# Tuning a minibinder against dTDP-4-dehydrorhamnose 3,5-epimerase

On this bacterial dTDP-4-dehydrorhamnose 3,5-epimerase, the binder covers an exposed β-strand edge and neighbouring loops rich in nonpolar side chains.

Target: MIFRNTIFEGAKLIDVERHADARGMFGRVFCAEEFRAQGLPDTFVQQNISVSARRGTLRGMHYQVAPHAEAKLVRCTRGAIIDVILDLRPESSTFMQWAGFELTAENLTQLLVPQGFAHGFQTLADDTEVNYLVSYPYTPAAERGVRWDDPVAAISWPMVPTEMSDKDRNWPDLDV

Starting 70-residue minibinder: VFLDQIVRVEVRPLVPRSPALAGAWQVLLHYADGGFTPYPKGAIRSEAEARRAAAELQPYADENLRRRRQ

Folding the sequences together gives this model.
């Protein structure tokens, strides 16, 4: 795997090393030893899939509060997304900074999202499939969010959301 | 800031649905590694202000691209 830095300490882009032959391709998408060598979380306890029917579907922004905070390893397995992370770590040099990343089935690029980030994405194609690993189980009582149009975060999404859950429409304004 | 790594500067209106963001703009810095971020943080109140900010940043992207061709 090839690990690339982002503007955020602890957040990495991860490219697949592809090995092609007459059958197609093989590539490793997770290796605990390689993650540990990079100083990244190396233990993930749940794996989830989402399939979004409509282009422009928006999911997020989600995080869990301590002591139930999770790291995420995210890839797009069908279609394409803009993946967005927002740094909520109070002592971080990038506190309240967000970045967007294009994750696609074609590029198979993964994003390692550290604990203390809000995470969301918007789909760029119909029938987009996202696969992700989490380091801590889904814990509804610890779940918090940042609304997609929060005026302080001021996230620039590629298009008007075409589909979004009621929970995601209604996250409270950030108080920072 | 990551000015020595940007390869494109984009001026974009925010996709607004809250009244606080109506008519707002951003300057997005695109990096060679595929990520993008706003700079400055937050929203900019007018297109003219966003374009002035982008013009001040464009020379960094031009120089970085020039270096990559060498």
């Amino acid at each position: 795997m090839i690990f690339r830095n982002t503007i955020f300490e602890g957040a990495k882009l991860i490219d697949v090393e592809r090995h092609a032959d007459a059958r197609g391709m093989f590539g490793r998408v997770f290796c605990a030893e390689e993650f540990r060598a990079q100083g990244l979380p190396d233990t993930f306890v749940q794996q989830n899939i989402s399939v979004s029917a409509r282009r422009g579907t928006l999911r997020g922004m989600h995080y869990q509060v301590a002591p139930h905070a999770e790291a995420k390893l995210v890839r797009c397995t069908r279609g394409a997304i803009i993946d967005v992370i927002l740094d909520l770590r109070p002592e971080s040099s990038t506190f309240m900074q967000w970045a967007g990343f294009e994750l696609t089935a074609e590029n198979l690029t993964q994003l390692l999202v550290p604990q203390g980030f809000a995470h969301g994405f918007q789909t760029l194609a119909d029938d987009t499939e996202v696969n992700y690993l989490v380091s801590y189980p889904y814990t509804p009582a610890a779940e918090r969010g940042v609304r997609w149009d929060d005026p302080v975060a001021a996230i620039s999404w590629p298009m008007v959301p075409t589909e979004m859950s009621d929970k995601d429409r209604n996250w409270p304004d950030l108080d920072v | 800031v990551f000015l020595d790594q940007i390869v494109r500067v984009e001026v974009r209106p925010l996709v607004p649905r809250s009244p606080a963001l109506a008519g707002a703009w951003q300057v997005l810095l695109h990096y060679a590694d595929g990520g993008f971020t706003p700079y400055p943080k937050g929203a900019i109140r007018s297109e003219a202000e966003a374009r002035r900010a982008a013009a001040e940043l464009q020379p960094y992207a031009d120089e970085n691209l020039r270096r990559r061709r060498q």

Every structure and effect described here is predicted, with no input from binding measurements. Each mutant is built from and compared with the parent sequence, the best design so far.

## Gly34Pro

Binder Gly34, in the third strand, only grazes target Gly100, Phe101 and Glu102. With proline there, predicted affinity decreases, and the replacement is dropped. Pro34 rests against target Glu102 and forms a backbone hydrogen bond with it, while binder Asp33 trades its backbone bond to target Arg4 for a salt bridge. Proline's rigidity may cost more than these contacts repay.

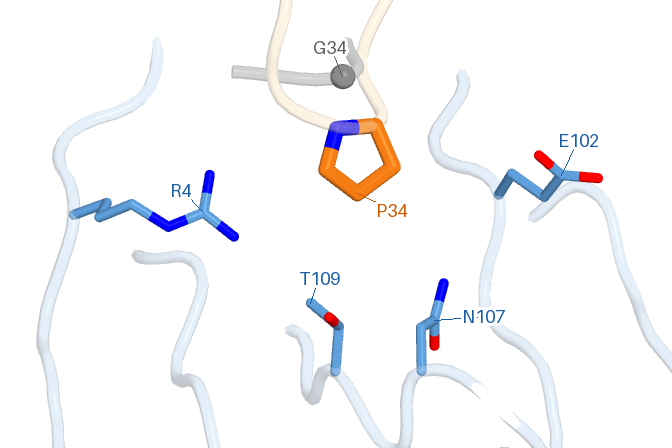
Gly34Pro near target Arg4 and Glu102, with the old residue gray, the new orange and the target's residues blue. These views use one predicted model apiece and draw its polar contacts as dashes; only those that persist from model to model count as bonds in the text.

## Arg17Glu, Ala22Ile, Ala24Lys and Ala53Val

Binder loop residue Arg17 lies against target Trp148 and Val160; the three alanines make no lasting target contact. Together, the replacements are expected to enhance affinity, and this mutant becomes the parent sequence. Glu17 still touches Trp148 and adds a backbone hydrogen bond to target Asp149, despite their like charges. The other new residues stay off the interface, and no single replacement can take the credit.

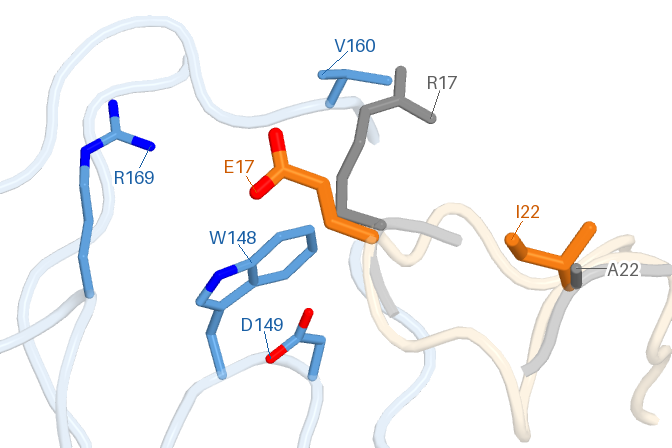
Arg17Glu and Ala22Ile, with target Trp148, Asp149 and Val160.

## Phe2Leu, Ser18Pro, Gln26Met and Ala43Gly

Binder Phe2 touches target Ile7, and Ser18 hydrogen-bonds to target Asp149. Gln26, in the second strand, bonds to the backbone of target Ala154, which Ala43 brushes. This combination is predicted to destabilize the complex and is discarded. Leu2 loses Ile7, Pro18 touches Asp149, and Met26 meets target Ser156. Both hydrogen bonds disappear, a plausible cause of the decline.

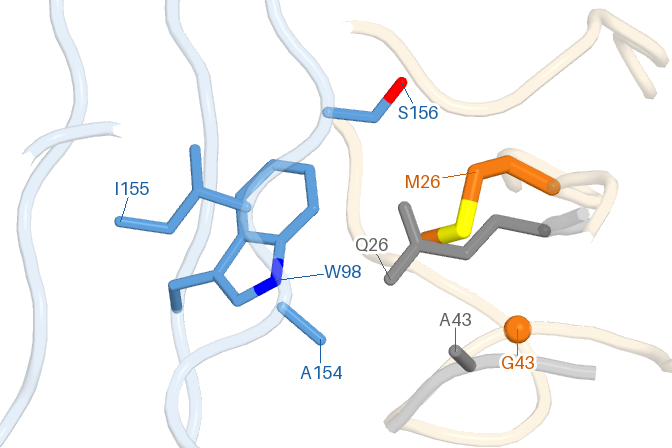
Gln26Met and Ala43Gly, with target Ala154 and Ser156.

## Phe2Arg and Glu17Leu

In the binder's loops, Phe2 contacts target Ile7, and Glu17 contacts target Trp148 and Asp149. Predicted affinity holds roughly steady, so the parent sequence stays. Arg2 still reaches Ile7, while Leu17 only skims Trp148. Relief of charge repulsion may offset the lost contacts.

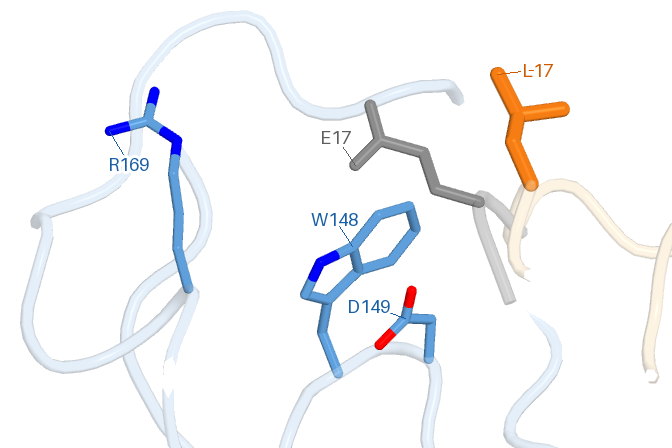
Glu17Leu beside target Trp148 and Asp149.

## Phe36Val

Binder Phe36, in the third strand, covers target Ile82, Trp98 and Gly100, and pairs backbones with Gly100. Valine is expected to reduce affinity and is not kept. The backbone hydrogen bond survives but the packing vanishes, suggesting that this patch needs a larger side chain.

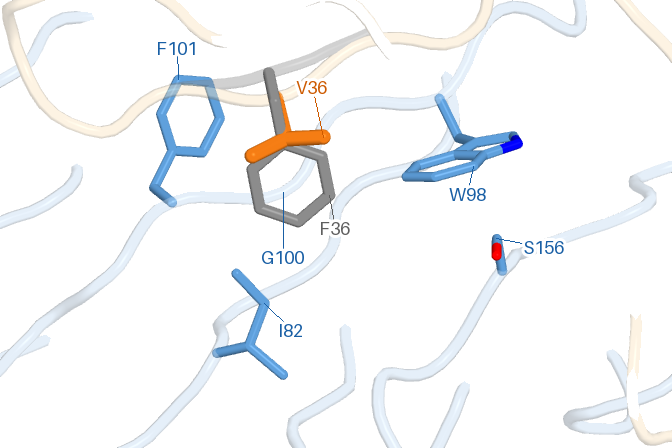
Phe36Val near target Ile82, Trp98 and Gly100.

## Phe36Tyr

The same binder ring, over target Ile82, Trp98 and Gly100, now receives a hydroxyl. The modelled complex is about as stable as before, and phenylalanine remains. Tyr36 reproduces the packing and backbone bond, so the ring seems to be what counts.

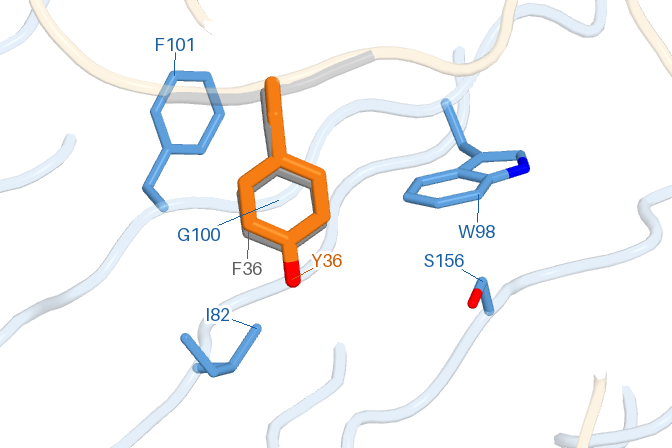
Phe36Tyr near target Ile82, Trp98 and Gly100.

## Phe36Trp and Thr37Asn

This mutant enlarges that ring and replaces its binder neighbour Thr37, which rests on target Ile7 and Ala99. Little changes in predicted affinity, and neither replacement is adopted. Trp36 additionally reaches target Phe101 and Glu102, while Asn37 keeps threonine's partners. Phenylalanine may already cover the useful part of the patch.

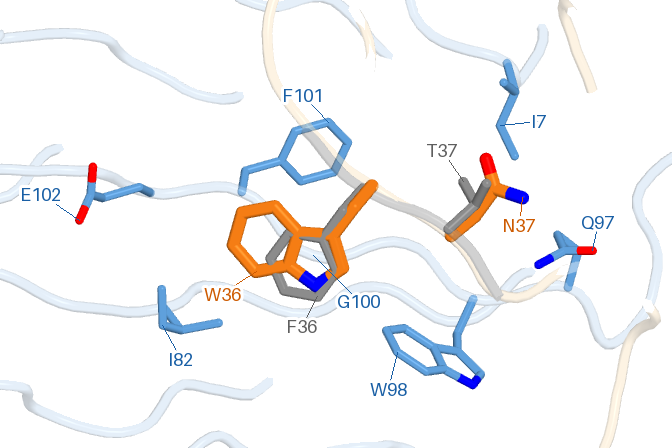
Phe36Trp and Thr37Asn, with target Ile7, Trp98, Phe101 and Glu102.

## Leu21Gly and Pro38Met

Binder loop residue Leu21 sits against target Pro151 and Ala154, and third-strand Pro38 against target Trp98. Predicted affinity decreases sharply, and the pair is rejected. The mutant cannot be placed reliably on the target, so its contacts are unknown. Losing leucine's nonpolar bulk, proline's rigidity or both could be responsible.

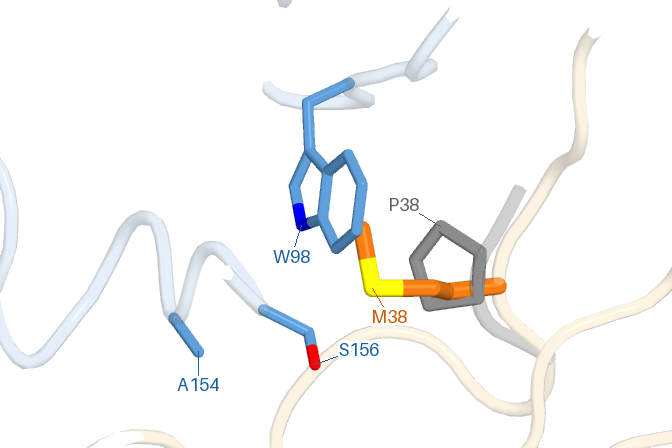
Pro38Met, overlaid on the parent sequence's pose, near target Trp98.

## Asp33Thr and Thr37Gln

Binder Asp33 makes a backbone hydrogen bond from its loop to target Arg4, and Thr37 touches target Ile7 and Ala99. The pair is predicted to stabilize the complex and enters the parent sequence. Those contacts persist, and Gln37 adds a hydrogen bond to target Gln97. That bond need not explain the gain: a longer side chain at 37 or an uncharged one at 33 could also contribute.

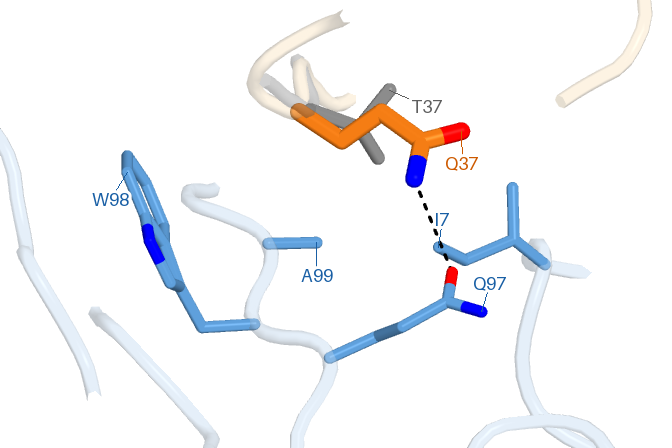
Thr37Gln among target Ile7, Gln97 and Ala99.

## Pro16Ala

Binder Pro16 lies in a loop, just brushing target Trp148 and Asp149. Predicted affinity increases with alanine, which is carried forward. Ala16 touches the same residues just as lightly, so the contacts do not explain the gain. Perhaps the loop settles more easily without proline.

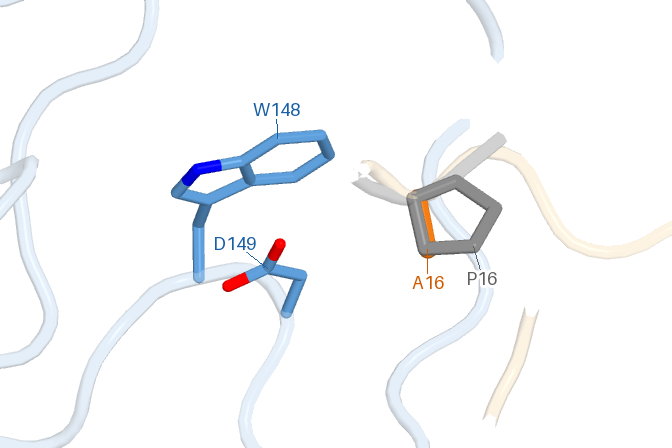
Pro16Ala beside target Trp148 and Asp149.

## Phe2Leu and Ile22Leu

Binder Phe2 leans on target Ile7, whereas Ile22 has no regular target partner. Leucine at both sites leaves expected affinity much the same, and the parent sequence stands. Leu2 hardly reaches Ile7 and Leu22 stays clear, implying that the Phe2 contact contributes little.

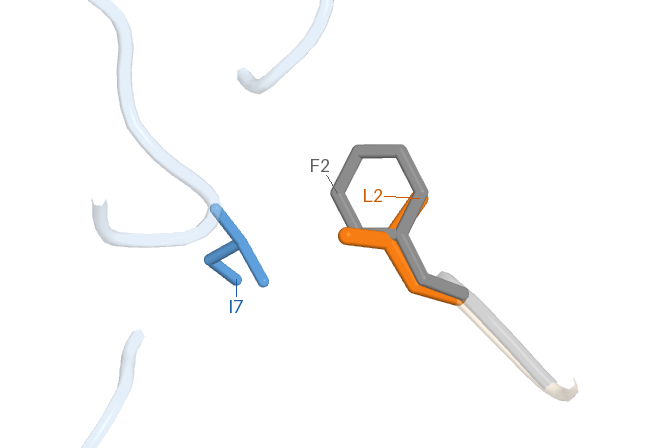
Phe2Leu near target Ile7.

## Gln37Glu

Binder Gln37 touches target Ile7 and Ala99 and hydrogen-bonds to target Gln97. Glutamate has no clear effect on predicted affinity, so glutamine stays. Glu37 keeps the packing without the hydrogen bond, which therefore looks dispensable, although binder Lys41 now touches Gln97 and may compensate.

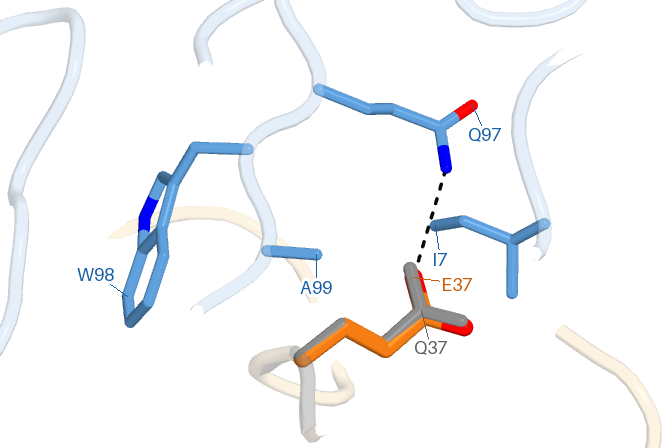
Gln37Glu among target Ile7, Gln97 and Ala99.

## Leu14Phe, Leu21His, Gln26Leu and Gly35Met

Binder Leu14 touches target Ser156, and Leu21 spans target Asp149, Pro151 and Ala154. Binder Gln26 bonds to the Ala154 backbone, while Gly35 grazes target Gly100 and Phe101. These replacements are expected to reduce affinity greatly, and none is retained.

Met35 gains target Thr6, Ile7, Ala99 and Phe101, but His21 keeps only Pro151. Phe14 moves to Ala154 and Leu26 to Ser156, and the hydrogen bonds from binder positions 12, 18 and 26 disappear. Disruption along the target loop probably outweighs the added packing.

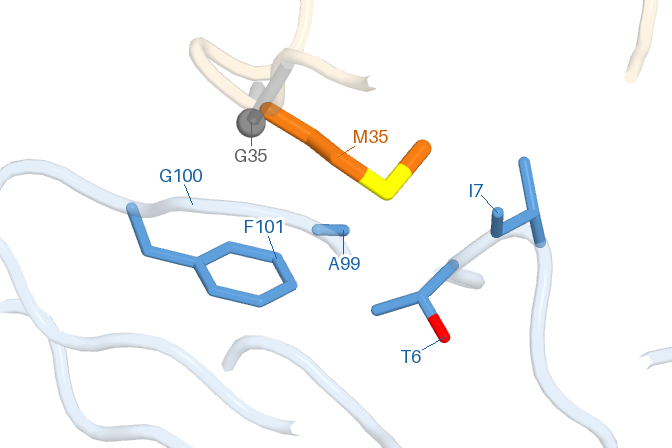
Gly35Met near target Thr6, Ile7, Ala99 and Phe101.

## Glu17Ile, Leu21Phe, Gln26Glu and Leu28Lys

Binder Glu17, Leu21 and Gln26 line the target loop from Trp148 to Ala154, while second-strand Leu28 touches target Trp98 and Ser156. The set is predicted to destabilize the complex and is left behind.

The binder shifts: Ile17 meets target Trp148 and Val160, Phe21 lies along target Ala154 to Ser156, and Glu26 bonds to Ser156. Lys28 has no lasting partner, and binder Arg12 and Ser18 lose their hydrogen bonds. Extra bulk at 21 or new charges in the second strand may displace the binder.

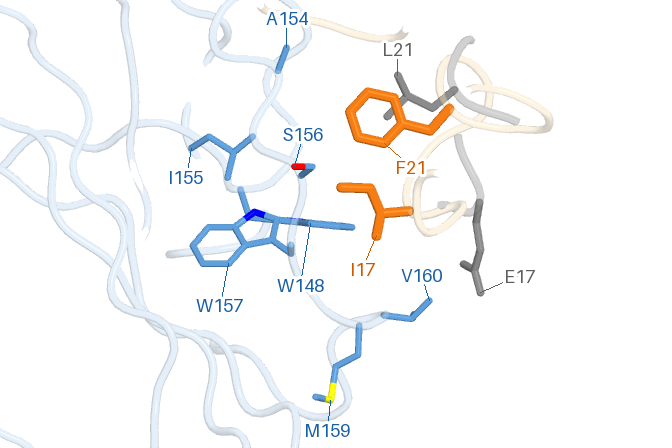
Leu21Phe and Glu17Ile, with the old binder overlaid on the new pose, near target Trp148, Ala154, Ser156 and Val160.

## Val15Ile and Thr33Ser

Binder loop residue Val15 rests on target Met159 and Val160, and Thr33 bonds to target Arg4. Computed affinity scarcely moves, leaving the parent sequence in place. Both new residues preserve these contacts, as seems reasonable for similar side chains and a bond made through the backbone.

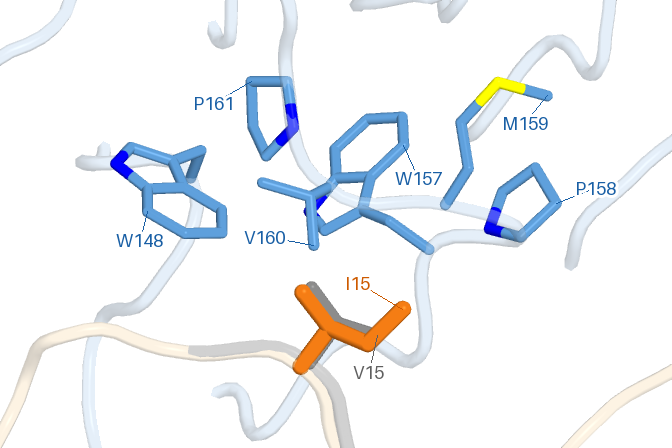
Val15Ile beside target Met159 and Val160.

## Ser18Ile

Binder loop residue Ser18 touches target Asp149 and makes a backbone hydrogen bond to it. Isoleucine is predicted to be about neutral for affinity and is not adopted. Ile18 keeps both interactions and reaches target Pro151, while binder Glu17 gains a salt bridge to target Arg169. These additions may be too exposed to water to help.

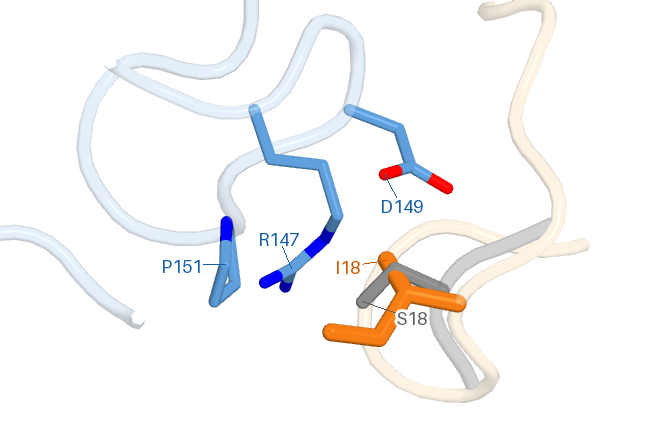
Ser18Ile near target Asp149 and Pro151.

## The resulting design

The best design carries Pro16Ala, Arg17Glu, Ala22Ile, Ala24Lys, Asp33Thr, Thr37Gln and Ala53Val. Its predicted affinity is far higher than that of the starting binder, and its interface is modelled with confidence.

Final sequence: VFLDQIVRVEVRPLVAESPALIGKWQVLLHYATGGFQPYPKGAIRSEAEARRVAAELQPYADENLRRRRQ

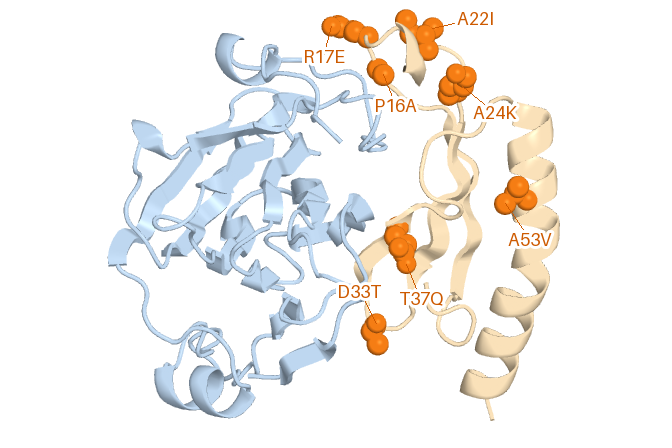
The final complex, with the target pale blue, the binder pale orange and side chains that differ from the start as orange spheres.

## What the predictions favor

At the target's strand edge, the predictions favor an aromatic residue at binder position 36, covering target Ile82 and Trp98 while pairing backbones with Gly100. Phenylalanine, tyrosine and tryptophan all serve; valine falls short. Nearby binder positions accept glutamine or glutamate at 37 and threonine or serine at 33, but proline at 34 is best avoided.

Along the target's long loop, the favored binder keeps leucines at 14, 21 and 28, valine or isoleucine at 15, and hydrogen bonds from Arg12, Gln26 and the backbone at 18, with Pro38 on nearby target Trp98. Support for these comes from contacts and mostly from combined replacements, so individual contributions remain uncertain. Alanine is preferred to proline at binder position 16, while positions 2 and 17 tolerate variety. Above all, the predictions disfavor gaining new contacts at the expense of the existing fit around target Pro151, Ala154 and Ser156.